Biochemist: Our target is a TPR repeat-containing protein from Verrucomicrobiota: MAQRGNYDFEIGFFEDLHKRMPKDIRTASILAHLYTETGRIDEGLKIDRKLVRLMPEDPVAHYNLACSLALKERLADAVQALRRAVELGYKDYAWMRKDPDLRWLQEDPKFIEFLQELGIG

The starting design is an 80-residue minibinder: MYERRKDGAKLRLETLIVFIERAMERVKSESDREELSEILDSLKEALEDFINDPDSVNDDDIKFLIRKSIKILFKVILEN

Co-folded model of the target and the binder:
């Protein structure tokens, strides 16, 4: 069933909040999530880049940027963002291997090399 | 921050809890404060259920609770 159109109300609210509070991490985070869930990947990517600028040492901000890049099929850039996330302390490698947003990476040679560098396979 | 797909429901619930708590601090109407308090309790309960067993939480129930939360937040935050 097409439930994605029901996000318009939620997105509208958080778009208004984001305009009022452009540096609020919670508002930006939820808005990026909603854009990604509704297939608005370019809009989600833009906010994920902003979140990395606001929290440059947060490993999950870099992980989510990688997800948006992977969904855009910018696989080399996505691996670089994952490398940064791991350098900053991201540890959930089991999720990295099964996250649907990273599905295009799972057979990518650069991603496989990255996992081998980590000793994870 | 939260991994988007792993914790999407958690992110949405926690975000709304924060905004409901902020709205309760500024709301003047006692009936709105009561509605916010009831929604806050429901959000915290849903979050706890999700943390304990994510598979047990119905997505439509979460969407309904989120929509209810946003309706009161529109009234309290954006119309004042």

How does it sit?

Structural biologist: All structures here are computed, and binding changes reflect a prediction model's interface score, not measurements. The binder's opening loop lies along target Val60, Asn64 and Trp95. Its first helix meets target Ile30 and His33, while its third covers target Phe9 and Phe13.

Biochemist: What happens if binder Met1 goes to Leu, Gly8 to Phe, Phe74 to Tyr and Leu78 to Phe?

Structural biologist: Met1 touches target Met55, Val60 and Ala61, and Gly8 grazes His33. Phe74 and Leu78 share target Phe13. The mutant is superior by the score and becomes the parent sequence. Leu1 adds target Asp58, Phe8 reaches Tyr7, Leu34 and Glu37, Tyr74 hydrogen-bonds to Asp16, and Phe78 adds Asp16 and Leu17. Fuller packing probably helps, though no mutation is isolated.

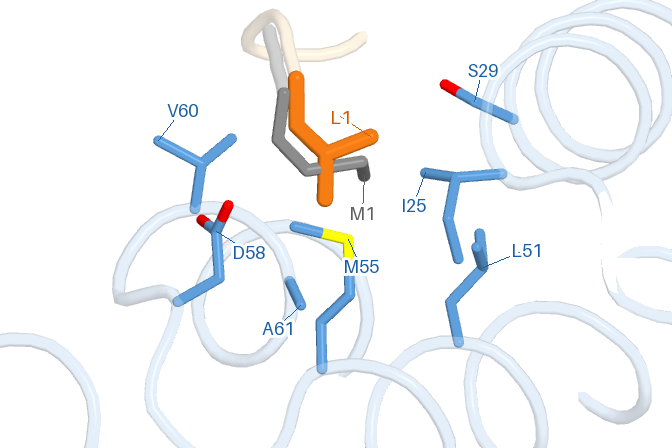
Met1 to Leu near target Met55, Asp58 and Val60, with the old side chain gray, the new orange and target residues blue. These views use one predicted model apiece and draw its polar contacts as dashes; the description keeps to bonds found in a majority of the models.

Biochemist: And Phe8 to Thr, Arg12 to Glu, Arg22 to Phe and Arg67 to Ser?

Structural biologist: Phe8 lies against target His33 and its neighbors, Arg12 and Arg22 pair with target Glu10 and Asp24, and Arg67 touches Phe9. This one is inferior by the score. Thr8 retains only His33, the salt bridges disappear, and Glu12 faces Glu10. Lost packing and charge repulsion may both contribute.

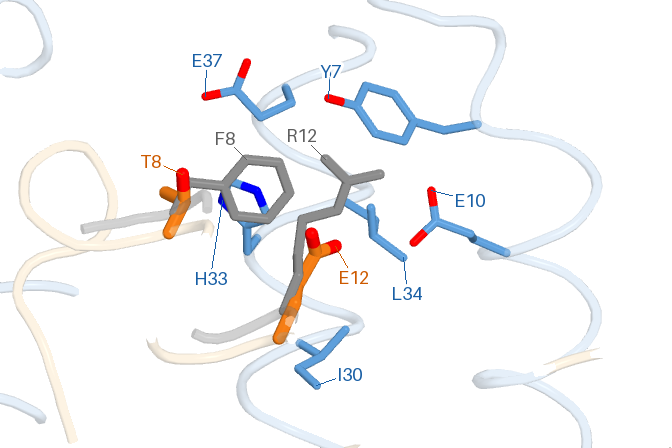
Phe8 to Thr and Arg12 to Glu, with target Glu10 and His33.

Biochemist: What about Leu1 to Ile, Arg4 to His and Arg22 to Pro?

Structural biologist: Leu1 covers the target's Val60 patch, Arg4 bonds with target Asp48, Asn64 and Ser68, and Arg22 pairs with Asp24. The score is about level, so the parent sequence stays. Ile1 keeps only Val60, His4 merely brushes target Trp95, and Pro22 disengages. The contacts don't explain this tolerance.

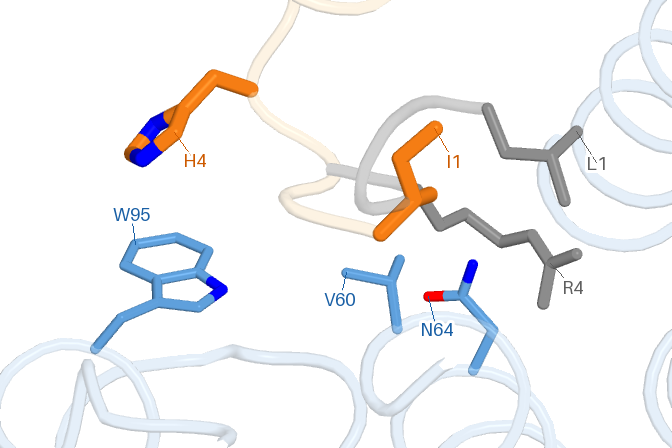
Arg4 to His and Leu1 to Ile, overlaid near target Val60, Asn64 and Trp95.

Biochemist: Arg5 to Ser with Leu11 to Phe?

Structural biologist: Arg5 rests on target Trp95 and Pro100 and pairs with Asp101; Leu11 meets target Ile30 and His33. The score hardly moves, and neither is kept. Ser5 hydrogen-bonds to target Asp99 and Asp101, while Phe11 adds Ser29, perhaps offsetting the lost salt bridge.

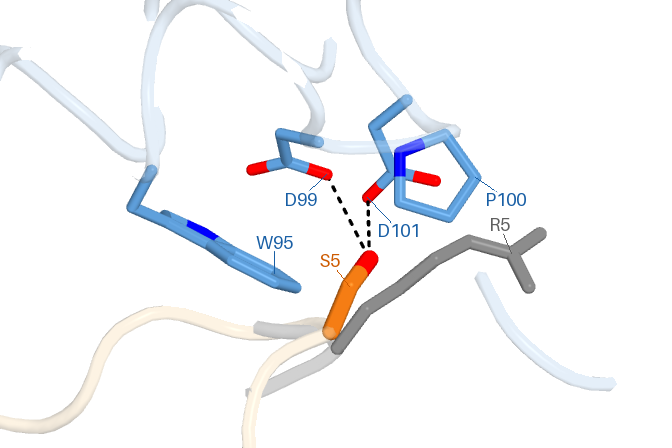
Arg5 to Ser beside target Trp95, Asp99 and Asp101.

Biochemist: How about Arg4 to Ile, Arg12 to Glu, Phe19 to Leu and Arg22 to Lys?

Structural biologist: The arginines pair with target Asp48, Glu10 and Asp24, and Phe19 touches target Leu17 and Met21. By the score, the mutant is inferior. Ile4 and Lys22 find no lasting partner, Leu19 trades Met21 for target Phe13, and Glu12 probably repels Glu10.

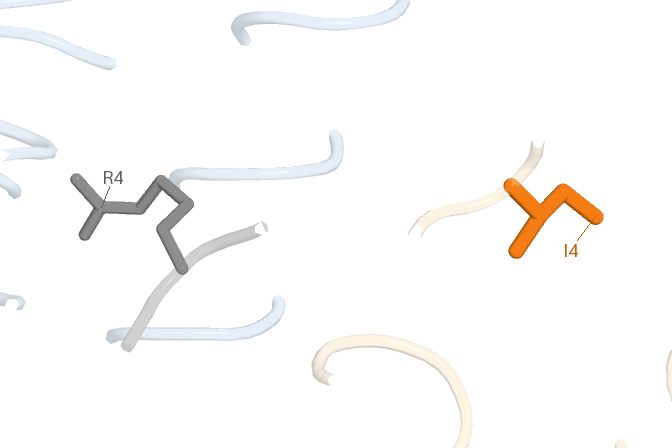
Arg4 to Ile, overlaid, with no target residue close enough to draw.

Biochemist: Take Arg4 to Asn, Lys6 to Leu, Phe8 to Ile and Phe19 to Trp.

Structural biologist: Arg4 and Lys6 pair with target Asp48 and Asp92; the phenylalanines cover the target's His33 and Leu17 patches. That combination scores as inferior. Trp19 gains a hydrogen bond to target Thr27, but Asn4 and Leu6 let go and Ile8 keeps only His33, losses that plausibly outweigh it.

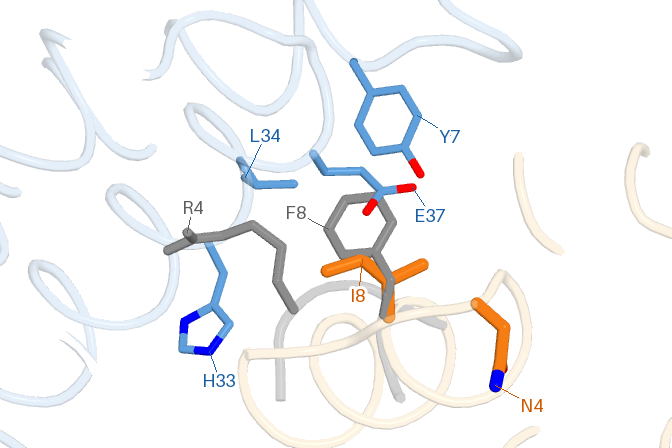
Arg4 to Asn and Phe8 to Ile, overlaid near target Tyr7, His33 and Leu34.

Biochemist: And Lys6 to Tyr, Arg22 to Tyr, Lys71 to Ser and Leu73 to Asn?

Structural biologist: The originals meet target Asp92, Asp24, Phe9 and Phe13, respectively. The result is inferior by the score. Neither tyrosine holds a contact, Ser71 only skims Phe9, and binder Leu1 relocates. Losing the salt bridges may contribute.

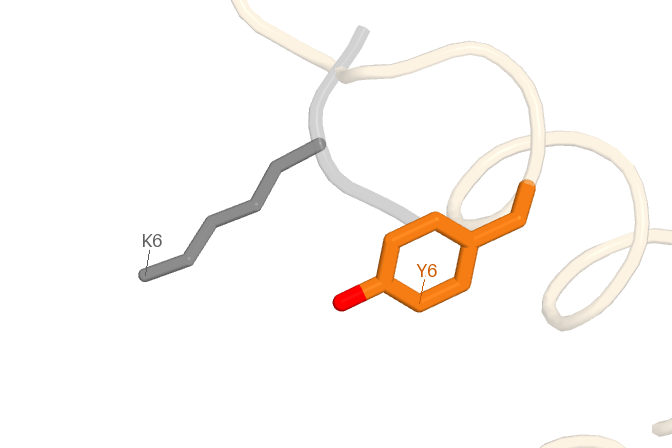
Lys6 to Tyr, overlaid, with no target residue within drawing range.

Biochemist: What of Arg12 to Lys, Leu16 to Glu and Tyr74 to His?

Structural biologist: Arg12 engages target Glu10 and Ile30, Leu16 grazes Phe14, and Tyr74 contacts target Phe9, Phe13 and Asp16. This mutant is far inferior by the score. Lys12 loses the salt bridge, and His74 scarcely reaches Phe13. Reduced aromatic packing is a plausible cause, as is Glu16's charge near hydrophobic Phe14.

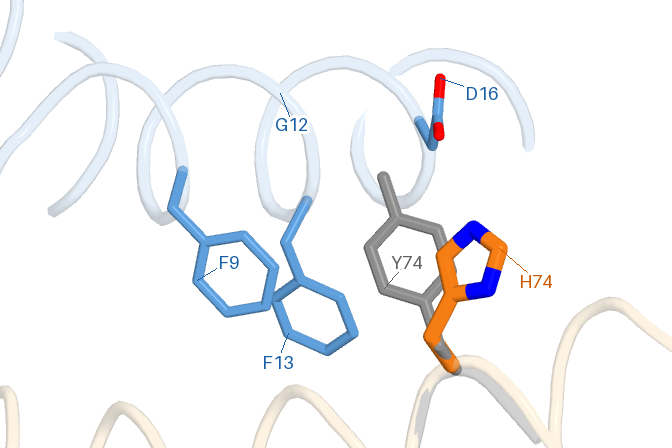
Tyr74 to His beside target Phe9, Phe13 and Asp16.

Biochemist: Glu3 to Asp, Arg4 to Asp and Ile77 to Leu?

Structural biologist: Glu3 hydrogen-bonds to target Tyr90, Arg4 pairs with Asp48, and Ile77 touches target Leu17 and Arg20. It roughly ties with the parent sequence, which stays. The binder shifts, both aspartates largely disengage, and Leu77 keeps just the backbone bond to Arg20. Why the score holds is unclear.

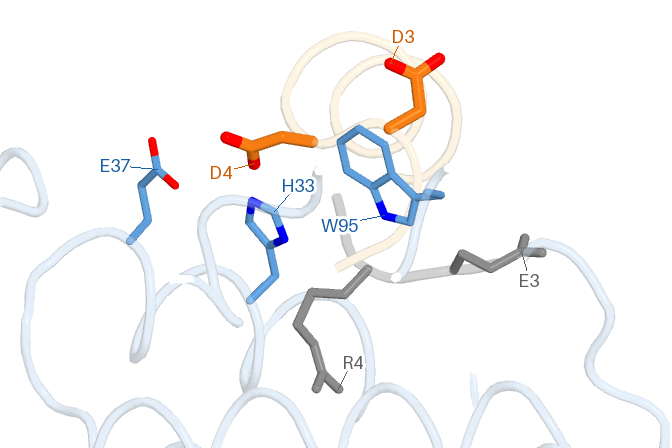
Arg4 to Asp and Glu3 to Asp, overlaid near target His33, Glu37 and Trp95.

Biochemist: And Ile66 to Pro with Arg67 to Lys?

Structural biologist: Ile66 touches target Glu10, and Arg67 target Phe9. The score is essentially unchanged, so neither carries forward. Pro66 hardly reaches Glu10, while Lys67 preserves the Phe9 contact, probably through its similarly long aliphatic stem.

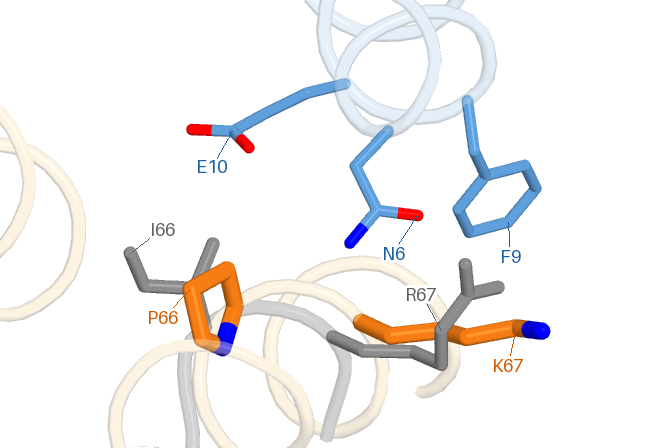
Arg67 to Lys and Ile66 to Pro beside target Phe9 and Glu10.

Biochemist: What about Tyr2 to Pro, Leu11 to Phe and Lys71 to Met?

Structural biologist: Tyr2's backbone bonds to target His33 and Asn64, Leu11 meets Ile30 and His33, and Lys71 touches target Phe9. Superior by the score, this becomes the parent sequence. Pro2 keeps the Asn64 bond and may stiffen the loop, Phe11 adds target Ser29, and Met71 offers Phe9 an uncharged partner. Phe11 also appeared in a tie, so it cannot simply take the credit.

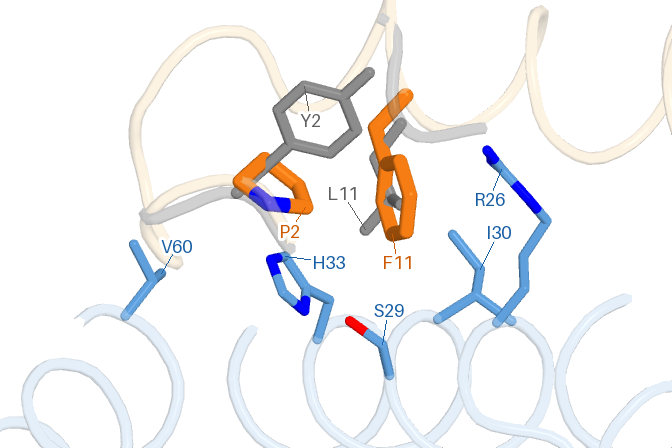
Leu11 to Phe and Tyr2 to Pro, with target Ser29, Ile30, His33 and Val60.

Biochemist: Arg5 to Asn with Phe19 to Val?

Structural biologist: Arg5 now pairs with target Glu37 and Asp101; Phe19 touches target Phe14, Leu17, Met21 and Arg26. The score is comparable, and the parent sequence stands. Val19 keeps only Leu17, while Asn5 hydrogen-bonds to target Asp99 and Asp101, possibly compensating.

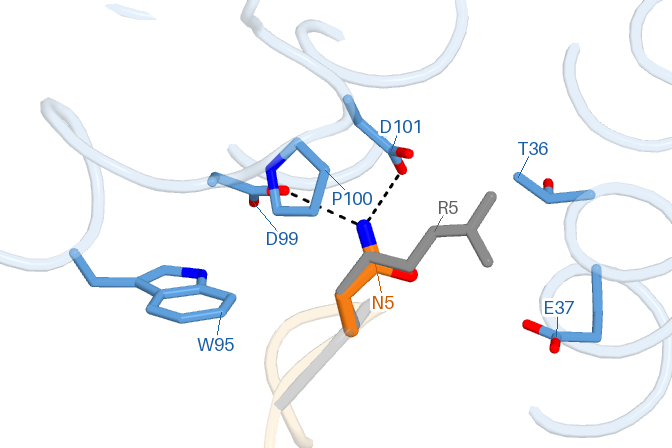
Arg5 to Asn near target Trp95, Asp99 and Asp101.

Biochemist: How about Arg12 to Tyr and Val18 to Ile?

Structural biologist: Arg12 touches target Tyr7 and pairs with Glu10; Val18 rests on target Arg26. The mutant is superior by the score, and both mutations enter the parent sequence. Tyr12 settles against target Phe14 and Ile30, and Ile18 keeps Arg26. Hydrophobic packing may suit position 12 better than a salt bridge, though Ile18 could contribute.

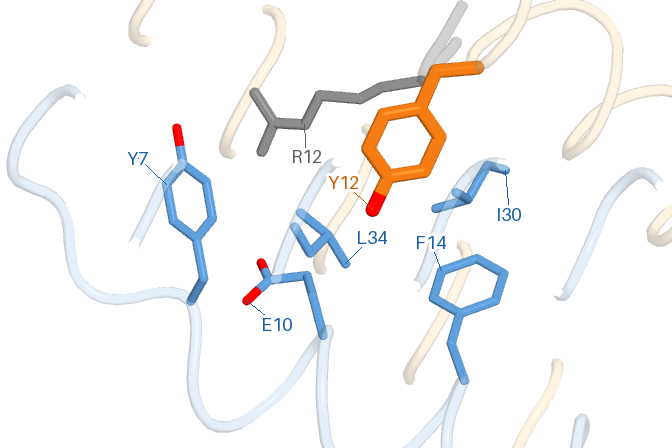
Arg12 to Tyr among target Glu10, Phe14 and Ile30.

Biochemist: And Arg4 to Gln, Lys6 to Ser, Phe8 to Gly and Phe78 to Ser?

Structural biologist: Arg4 and Lys6 pair with target Asp48 and Asp92; Phe8 and Phe78 cover the target's Ile30 and Phe13 patches. By the score, it is greatly inferior. Gln4 moves to target Tyr90 and Trp95, the salt bridges go, and Gly8 and Ser78 lose touch. Stripping both rings and both charges probably removes too much.

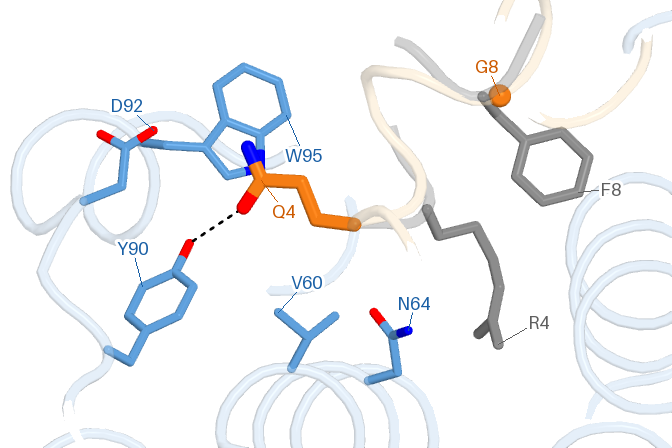
Arg4 to Gln and Phe8 to Gly, overlaid near target Tyr90 and Trp95.

Biochemist: What of Arg5 to Glu, Tyr12 to Asn and Thr15 to Lys?

Structural biologist: Arg5 pairs with target Asp101, Tyr12 covers Phe14 and Ile30, and Thr15 hydrogen-bonds to target Arg26. This scores as far inferior. The binder's placement is too uncertain to assign contacts. Repulsion between Glu5 and Asp101, or Lys15 and Arg26, is only a guess.

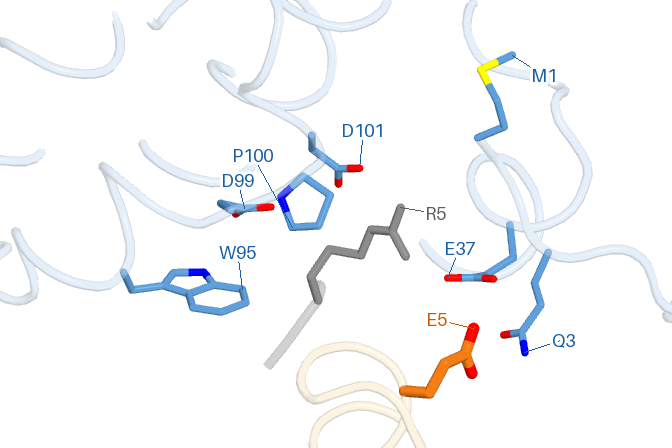
Arg5 to Glu, laid onto the earlier pose near target Asp99 and Asp101.

Biochemist: Take Pro2 to Met, Arg4 to Tyr, Arg5 to Glu and Phe78 to Gln.

Structural biologist: The originals engage target Asn64, Asp48, Asp101 and Phe13, respectively. The mutant is inferior by the score. Met2 and Gln78 detach, Tyr4 lies on target Trp95, and Glu5 approaches target Glu37. An acid probably suits this acidic neighborhood poorly.

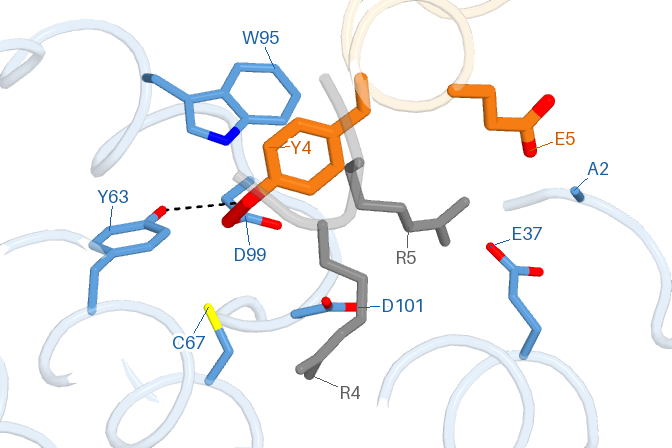
Arg4 to Tyr and Arg5 to Glu, overlaid near target Glu37 and Trp95.

Biochemist: And Arg4 to Glu, Phe11 to Leu, Glu14 to Tyr and Ile66 to Val?

Structural biologist: Arg4 pairs with target Asp48, and Phe11 spans target Arg26, Ser29 and Ile30. Glu14 and Ile66 graze target Arg26 and Glu10. The score is inferior by a wide margin. The binder shifts; Tyr14 leans on Arg26, but Glu4 and Val66 lack partners and Leu11 keeps only Ile30. Loosening loop and helix together may be responsible.

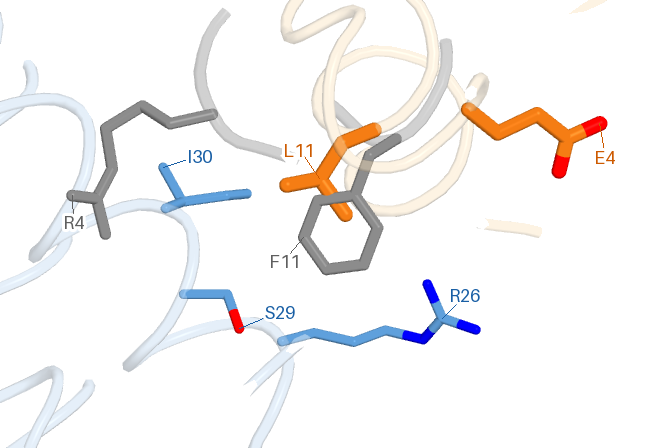
Arg4 to Glu and Phe11 to Leu, overlaid near target Arg26, Ser29 and Ile30.

Biochemist: Which design leads overall?

Structural biologist: The parent sequence carrying Leu1, Pro2, Phe8, Phe11, Tyr12, Ile18, Met71, Tyr74 and Phe78. It is far superior to the start by the score, with a confidently predicted interface: LPERRKDFAKFYLETLIIFIERAMERVKSESDREELSEILDSLKEALEDFINDPDSVNDDDIKFLIRKSIMILYKVIFEN

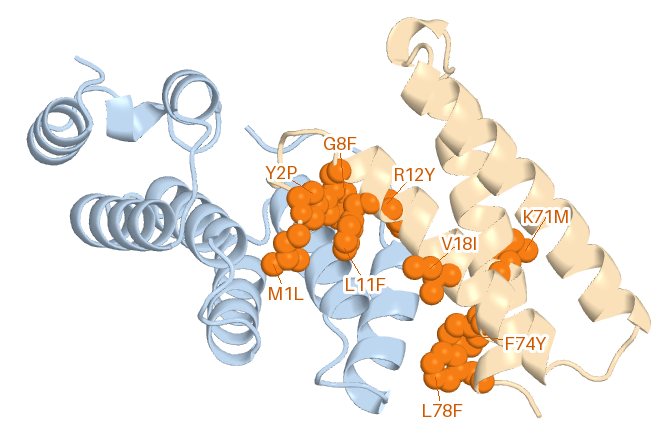
The final complex, target pale blue and binder pale orange, with changed side chains as orange spheres.

Biochemist: So what does this target want?

Structural biologist: The predictions favor aromatics at binder positions 8, 11 and 12, around target Ile30, with Thr15 and Ile18 against target Arg26. On the third helix, they favor hydrophobic Ile70 and Met71 over target Phe9, and Tyr74 and Phe78 over target Phe13, the tyrosine also bonding to Asp16.

In the binder's loop, they favor Leu1 on target Val60, and Arg4, Arg5 and Lys6 facing target aspartates. However, some mutants lose Arg4 without penalty, and position 5 tolerates neutral hydrogen-bonding side chains. Avoid acids at binder positions 5 and 12, and smaller side chains at 8, 74 and 78. Because the mutations come in groups, each preference remains an inference.